Mutating a minibinder against a nuclear transport factor 2 family protein

The target was a nuclear transport factor 2 family protein from an Acidimicrobiia bacterium, possibly one domain of it. The site lay mainly across its strands, where nonpolar and charged side chains mix, and extended into nearby loops.

Target sequence: MTTAERPITESRIREFFDACNAGDVDAIASFFTHDAVYYGSLGPDDDGTAYRGVDEVRAGMAAFLGNYRDAHYSDVSVHVLGDRGFATWTFSGVPPSGEPFRYRGVDILEFAGNLIKKKDAFRKERTEPTGR

The starting minibinder, 68 residues long: SLKEEVLRELEDYVENGPKKSIWHYHSLAISYYEEGKISAEEFVELMFAAADAASEYREKRKREGLRR

Computed backbone of the complex, before any changes:
């Protein structure tokens, strides 16, 4: 069937996070299959906001990263098993409010060859440190 | 063991539908690993088991929905 030419590797997934850290939306999009699905860590549905197809995925990733100045993934730990994988990470950035923001999260990934077919994002929810 | 308890709950997740979101199990595995309660190997195993359970449950819902 239509499998990608090369299997996914940990190095390839790290390149994806490098593209995110560079803010290179074209490079980011190039990591996804044309029919990929990205489930955002926030949104109205049980699976968050779903971005279906590479054009929506590109827009969703760009919008997410664009919410922050200095958007950056650090402490990235990558794991691959066949056509699936996951990455744990720390995300940081400066939202429009001006207060620096950090949270830990995970991407659950499915692949077609060396391309991402599904990216299901989860984050540790941050609540106000003091009662309001 | 903590791993075996989580795996049992994931089997129930697939069989009977979620009582908790799949994120609960990912969070649990991450927490157990960071607290030193499970090994790195166990952590990786649980993370993939949770991902598989979510995928399997989604597939099951699709099959049931297609019958409607």
């Amino acid at each position: 069937m239509t499998t990608a030419e090369r299997p996914i590797t940990e190095s390839r997934i790290r390149e994806f996070f490098d593209a995110c850290n560079a803010g290179d939306v074209d490079a980011i999009a190039s990591f996804f299959t044309h029919d990929a699905v990205y489930y955002g860590s926030l949104g109205p549905d049980d699976d968050g906001t779903a971005y279906r197809g590479v054009d929506e995925v590109r827009a969703g990733m760009a919008a997410f990263l664009g919410n922050y100045r200095d958007a950056h993934y650090s402490d990235v730990s990558v794991h691959v098993l066949g056509d699936r994988g996951f990455a744990t990470w720390t995300f940081s950035g400066v939202p429009p409010s001006g207060e620096p923001f950090r949270y830990r999260g995970v991407d659950i990934l499915e692949f077609a060859g060396n391309l991402i077919k599904k990216k299901d994002a989860f984050r540790k929810e941050r609540t106000e440190p003091t009662g309001r | 063991s903590l791993k075996e308890e989580v795996l049992r709950e994931l089997e129930d997740y697939v069989e009977n539908g979620p009582k908790k979101s799949i994120w609960h199990y990912h969070s649990l595995a991450i927490s157990y690993y960071e607290e030193g309660k499970i090994s790195a190997e166990e952590f990786v195993e649980l993370m993939f088991a949770a991902a598989d359970a979510a995928s399997e449950y989604r597939e099951k819902r699709k099959r049931e929905g297609l019958r409607r």

All structures and changes in binding described here came from calculation, not experiment.

The first mutant changed I to R at position 30, in the binder's second helix, where isoleucine had no steady target contact. Computed binding went down sharply, and the mutant could not be placed reliably on the target. A long, charged side chain may have been hard to accommodate so near the interface.

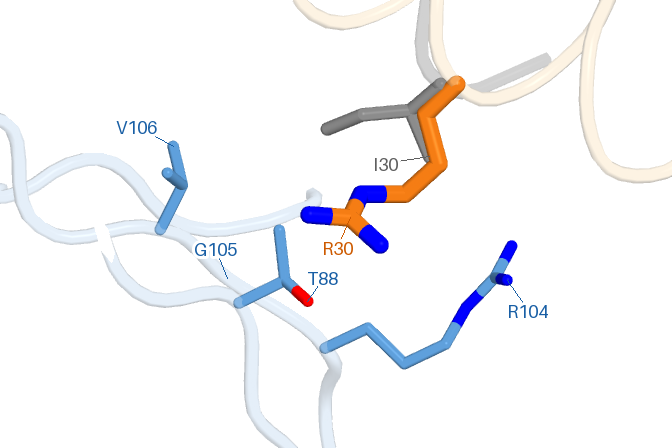
I to R at position 30, overlaid on the earlier pose, with the old side chain gray, the new one orange and target T88, R104, G105 and V106 blue. Each close-up shows one of several predicted models, with close polar atoms joined by dashes; only those that persist from model to model count as bonds in the text.

V to T at position 44, in the third helix, altered a residue that rested against target H79 and F86. The ranking hardly moved, and valine stayed. Threonine only grazed those residues, suggesting that close packing here contributed little.

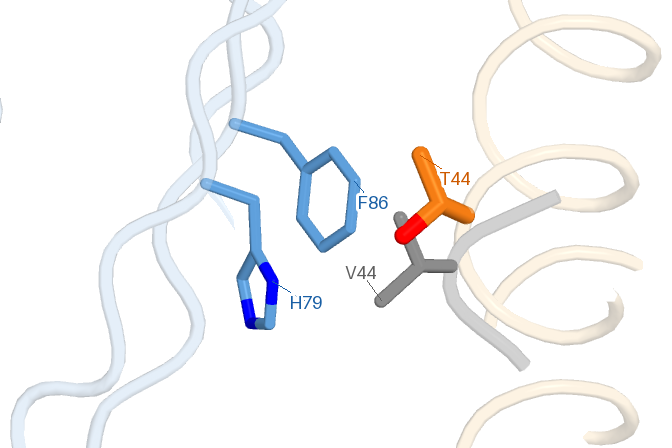
V to T at position 44, with target H79 and F86.

One turn along, M to F at position 47 replaced a methionine lying against target F86. The calculation strongly disfavored it. No dependable binding pose emerged; perhaps a rigid ring could not fit where the flexible chain had.

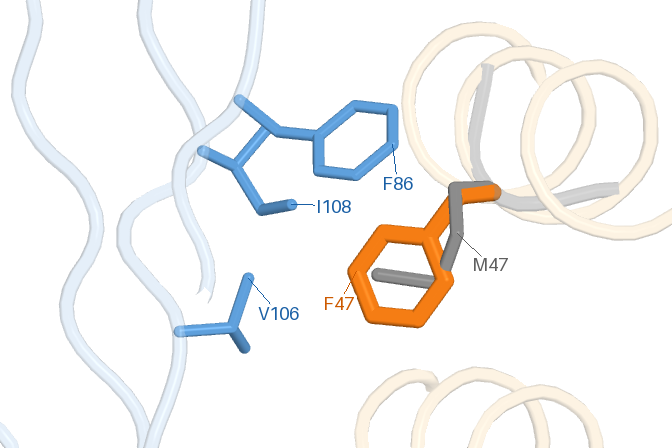
M to F at position 47, overlaid on the earlier pose, with target F86, V106 and I108.

The next mutant combined W to M at position 23, in the second helix, with F to H at position 48, in the third. The tryptophan had touched target V106, F122, R123 and K124, and the phenylalanine had covered target V80, L81, R84, G85 and F86. The result was a large predicted loss, with an uncertain pose. Either losing the broad tryptophan ring or adding a polar histidine could have been responsible.

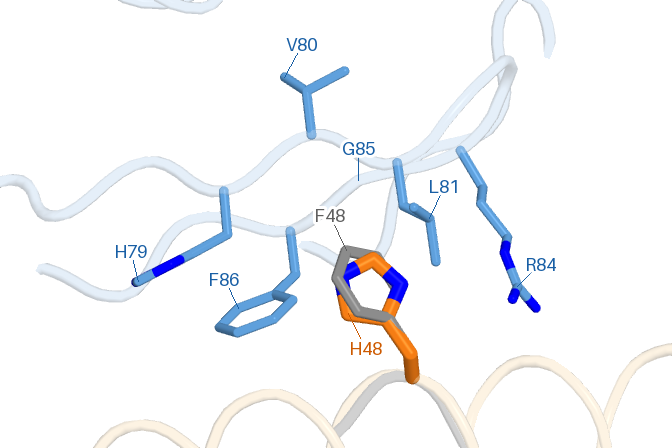
F to H at position 48, overlaid on the earlier pose, with target H79, V80, L81 and R84 to F86.

E to R at position 34 reversed a charge in the second helix that had formed a salt bridge with target R104. This mutant ranked far lower. Its placement was unresolved, but repulsion between the two arginines was a plausible cause.

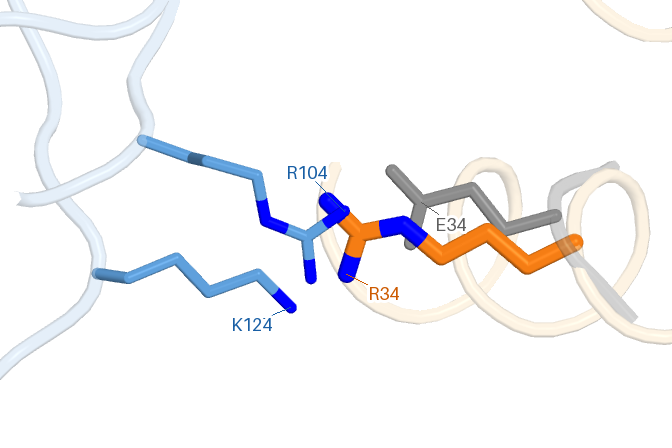
E to R at position 34, overlaid on the earlier pose, with target R104 and K124.

In the third helix, A to V at position 51 came with D to R at position 52. The alanine had brushed target I108, while the aspartate had made a salt bridge with target R84. The pair was computed to be highly unfavorable and gave no reliable pose. Charge repulsion was a likely contributor, though crowding by valine could not be separated from it.

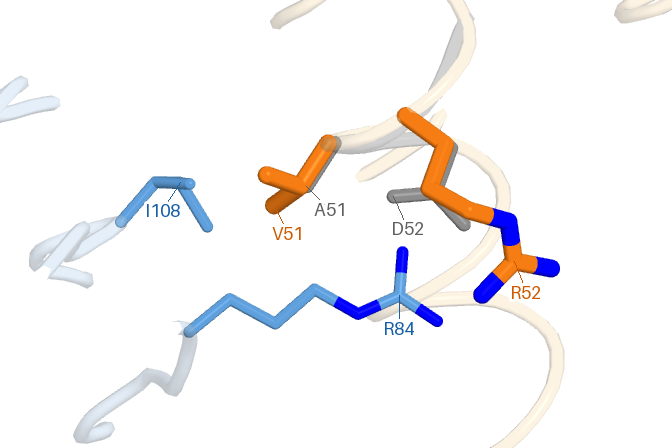
A to V at position 51 and D to R at position 52, overlaid on the earlier pose, with target R84 and I108.

F to L at position 48 exchanged the ring covering target V80, L81 and R84 to F86 for a branched side chain. Computed binding went down, and the pose was uncertain. Since leucine is also nonpolar, this patch probably preferred the size or flat shape of phenylalanine.

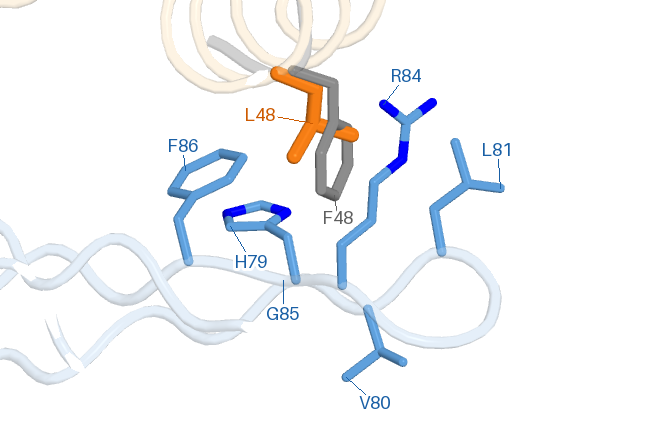
F to L at position 48, overlaid on the earlier pose, with target H79, V80, L81 and R84 to F86.

A to L at position 51 was paired with R to Y at position 58, further along the third helix. The alanine had lightly touched target I108; the arginine had formed salt bridges with target D47 and D120, close to the positive target K118. The mutant ranked far below the starting design, which remained the best design so far. No trustworthy pose showed why, but lost charge pairing and added bulk were both candidates.

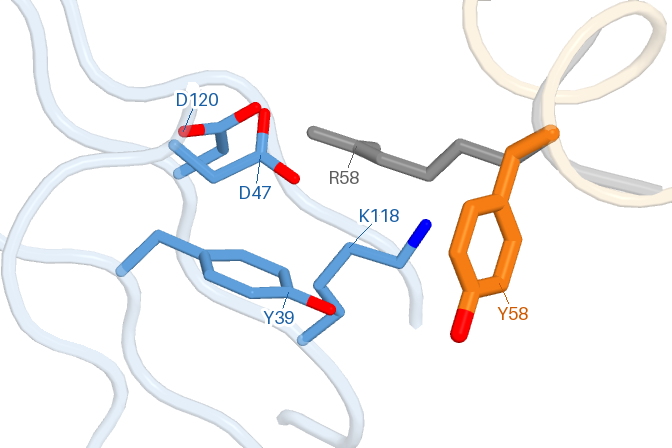
R to Y at position 58, overlaid on the earlier pose, with target Y39, D47, K118 and D120.

H to F at position 26, in the second helix, came with A to Y at position 40, in the third. The histidine had lain against target I108 and F122, and the alanine had lacked a steady partner. This was a predicted gain, and the mutant became the best design so far. Binder F26 kept the same nonpolar neighbors, which probably suited it better than they had histidine, while binder Y40 packed against target H79 and hydrogen bonded to it.

The pose also shifted. Binder W23 left target F122 and gained R104 and G105, binder V44 traded target H79 for L81, and binder R58 lost its salt bridge with target D47. Neither mutation could be given sole credit.

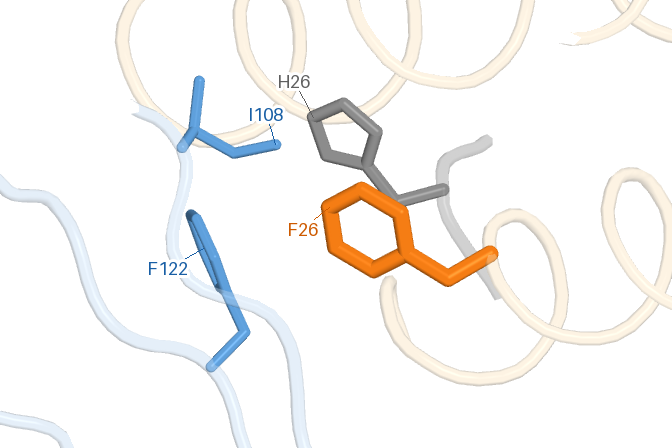
H to F at position 26, with target I108 and F122.

W to Y at position 23 changed the ring that now lay across target R104, G105, V106, R123 and K124. Computed binding went up, and the mutation was carried forward. Tyrosine kept all those contacts except V106. The contacts did not explain the gain, although a smaller ring with a hydroxyl may have suited the charged surroundings.

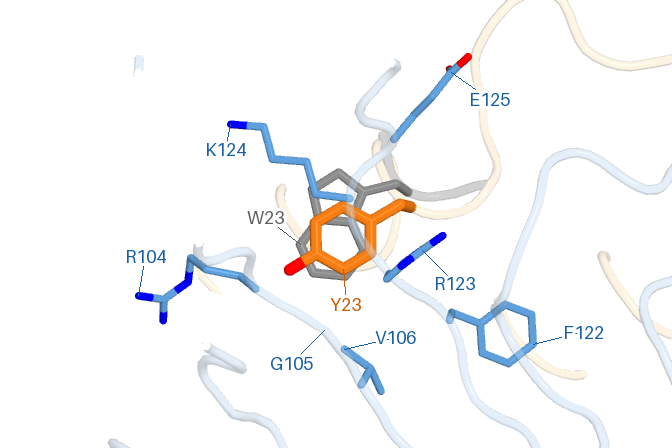
W to Y at position 23, with target R104 to V106 and F122 to E125.

V to A at position 44 shortened a side chain that touched target L81 and F86. The calculation was essentially indifferent, so valine was retained. Alanine scarcely reached either residue, agreeing with the threonine result that this position added little.

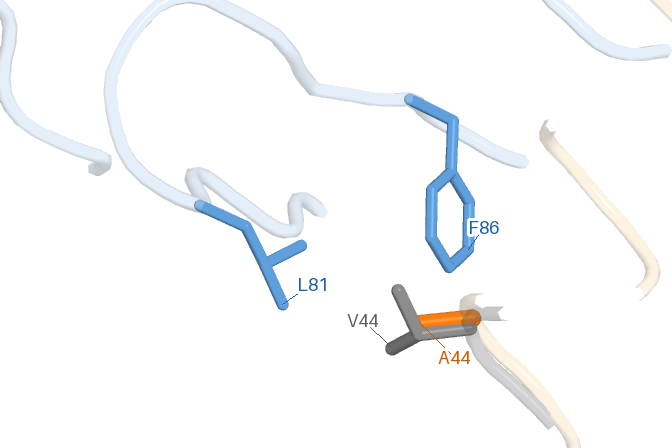
V to A at position 44, with target L81 and F86.

Next came Y to V at position 40 with F to Y at position 48. The old tyrosine had hydrogen bonded to target H79, and the phenylalanine had touched target L81, R84 to F86 and I108. A large predicted loss followed. Binder V40 made no steady contact, while binder Y48 hydrogen bonded to target H79 and the backbone of target R84. Elsewhere, salt bridges to target R104 and D47 formed and some packing was lost. The new bonds apparently did not make up for removing binder Y40, though burying a hydroxyl at position 48 may have had its own cost.

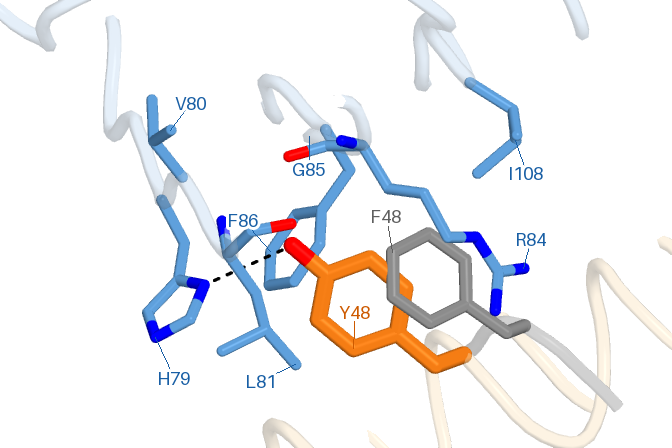
F to Y at position 48, with target H79, L81, R84 to F86 and I108.

Y to V at position 40 was then combined with F to W at position 43, a turn away, replacing rings that contacted target H79 and F86, respectively. This mutant was strongly disfavored by the calculation. Tryptophan reached both target residues and binder R58 regained its salt bridge with target D47, but valine only skimmed H79. The shared mutation in these two losses pointed toward position 40.

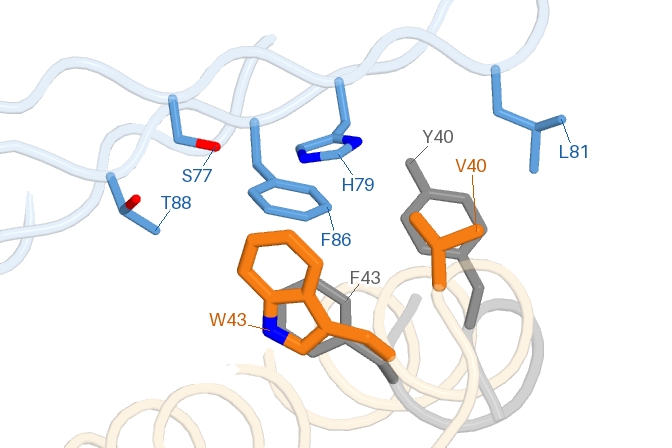
Y to V at position 40 and F to W at position 43, with target S77, H79, L81, F86 and T88.

K to T at position 62, late in the third helix, replaced a lysine with no steady target contact. Computed binding stayed about level, and the mutation was not kept. Threonine found no partner either, as might be expected at the edge of a site.

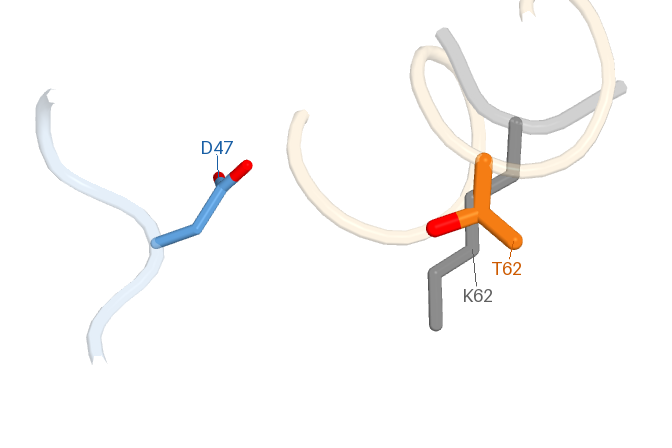
K to T at position 62, with target D47.

F to W at position 43 was also made alone, enlarging the ring beside target F86. It ranked about the same and was set aside. Tryptophan added contact with target H79, and binder E34 formed a salt bridge with target R104, without evident benefit. This tolerance suggested that valine at position 40 had caused the loss when the two were combined.

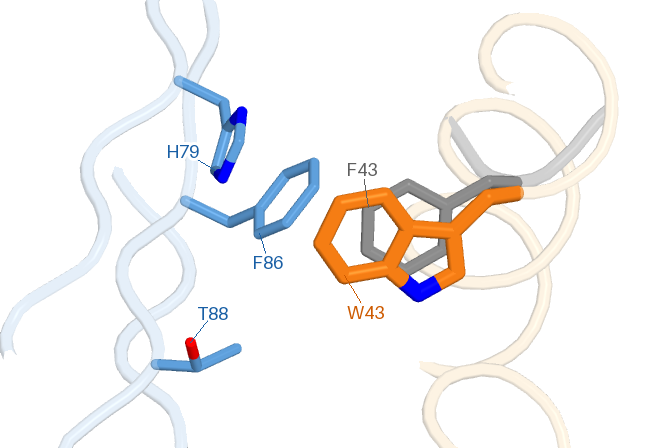
F to W at position 43, with target H79, F86 and T88.

Y to F at position 40 removed only the hydroxyl from the ring that packed against and hydrogen bonded to target H79. Computed binding fell steeply. Phenylalanine still touched H79 but made no hydrogen bond, and binder V44 and F48 lost contact with target F86 and I108, respectively. The bond probably helped seat the third helix, which fit both mutants carrying valine here.

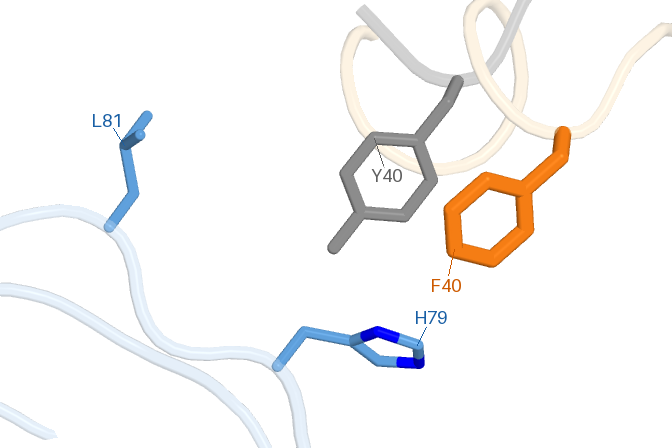
Y to F at position 40, with target H79 and L81.

K to R at position 62 kept the charge of a lysine that lacked a steady partner. There was no appreciable predicted change, and lysine stayed. The arginine lay near the like charge of target R52, and binder F48 lost contact with target I108, apparently at little cost.

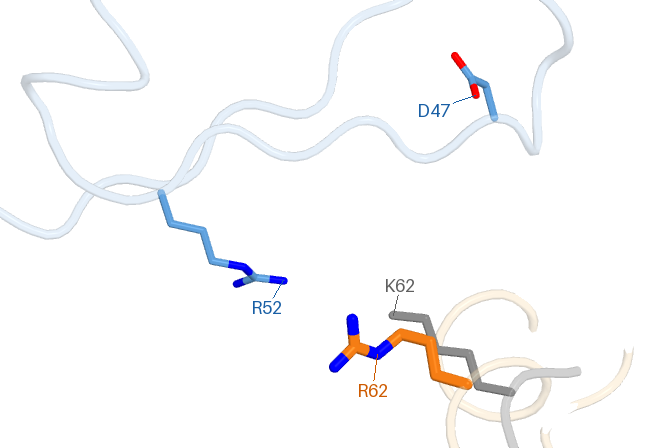
K to R at position 62, with target D47 and R52.

I to A at position 22 trimmed a side chain in the second helix that leaned on target F122. The calculation favored it, making this the best design so far. Alanine still touched F122, while binder F48 lost contact with target I108. These contacts offered no clear explanation; relief of crowding or alanine's preference for helices may have helped.

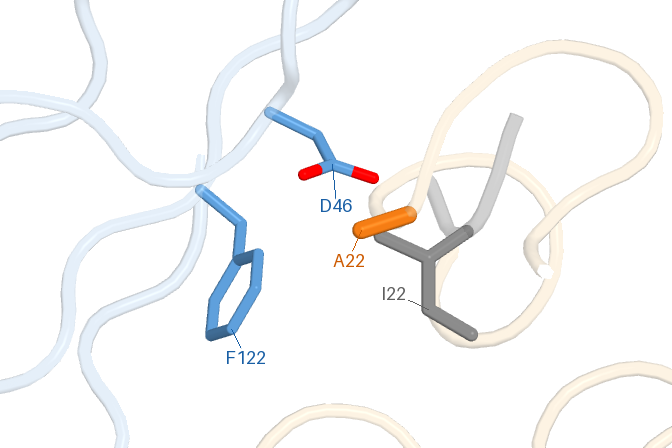
I to A at position 22, with target D46 and F122.

K to Y at position 20 altered a binder loop residue in glancing contact with target E125. The mutation was computed to be roughly neutral and was not adopted. Tyrosine touched E125 just as lightly, so its ring probably had little surface to bury.

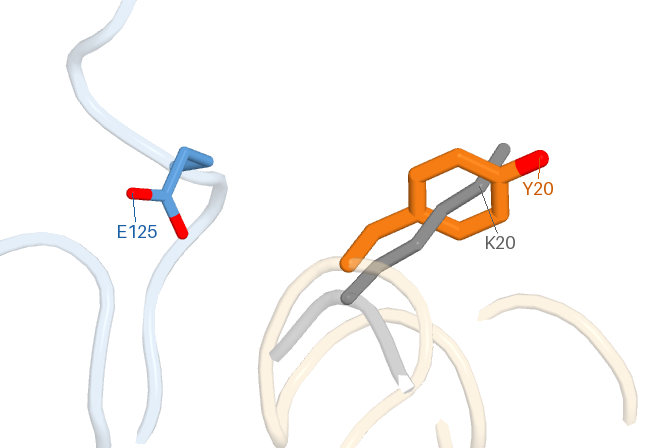
K to Y at position 20, with target E125.

The best design overall carried I to A at position 22, W to Y at position 23, H to F at position 26 and A to Y at position 40. It ranked far higher than the start, and its interface was predicted with confidence.

Final sequence: SLKEEVLRELEDYVENGPKKSAYHYFSLAISYYEEGKISYEEFVELMFAAADAASEYREKRKREGLRR

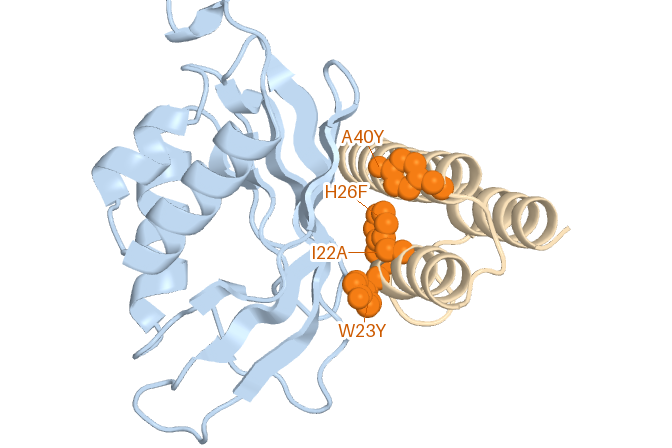
The whole final complex, with the target pale blue, the binder pale orange and side chains that differ from the start as orange spheres.

Against this target, the predictions favored two helices laying aromatic and small nonpolar side chains across the strands. On the second helix, that meant alanine at position 22 against target F122, tyrosine at 23 across target R104 to V106 and F122 to K124, and phenylalanine at 26, never tested alone, on target V106, I108 and F122. On the third, the clearest preference was tyrosine at 40, with its hydroxyl available to target H79. Methionine at 47 and phenylalanine at 48 covered the patch around target F86. Charges completed the modelled interface, with binder D52 pairing with target R84, binder R58 with target D120, and binder R61 with target D46 and D47.

Binder positions 20, 43, 44 and 62 tolerated the substitutions tried. The predictions argued against arginine at 30 or 34, removing the hydroxyl at 40, phenylalanine at 47 and leucine at 48. Less certainly, because the mutations came in pairs, they also disfavored methionine at 23, polar rings at 48, added bulk at 51, and giving up the charge pairs at 52 and 58.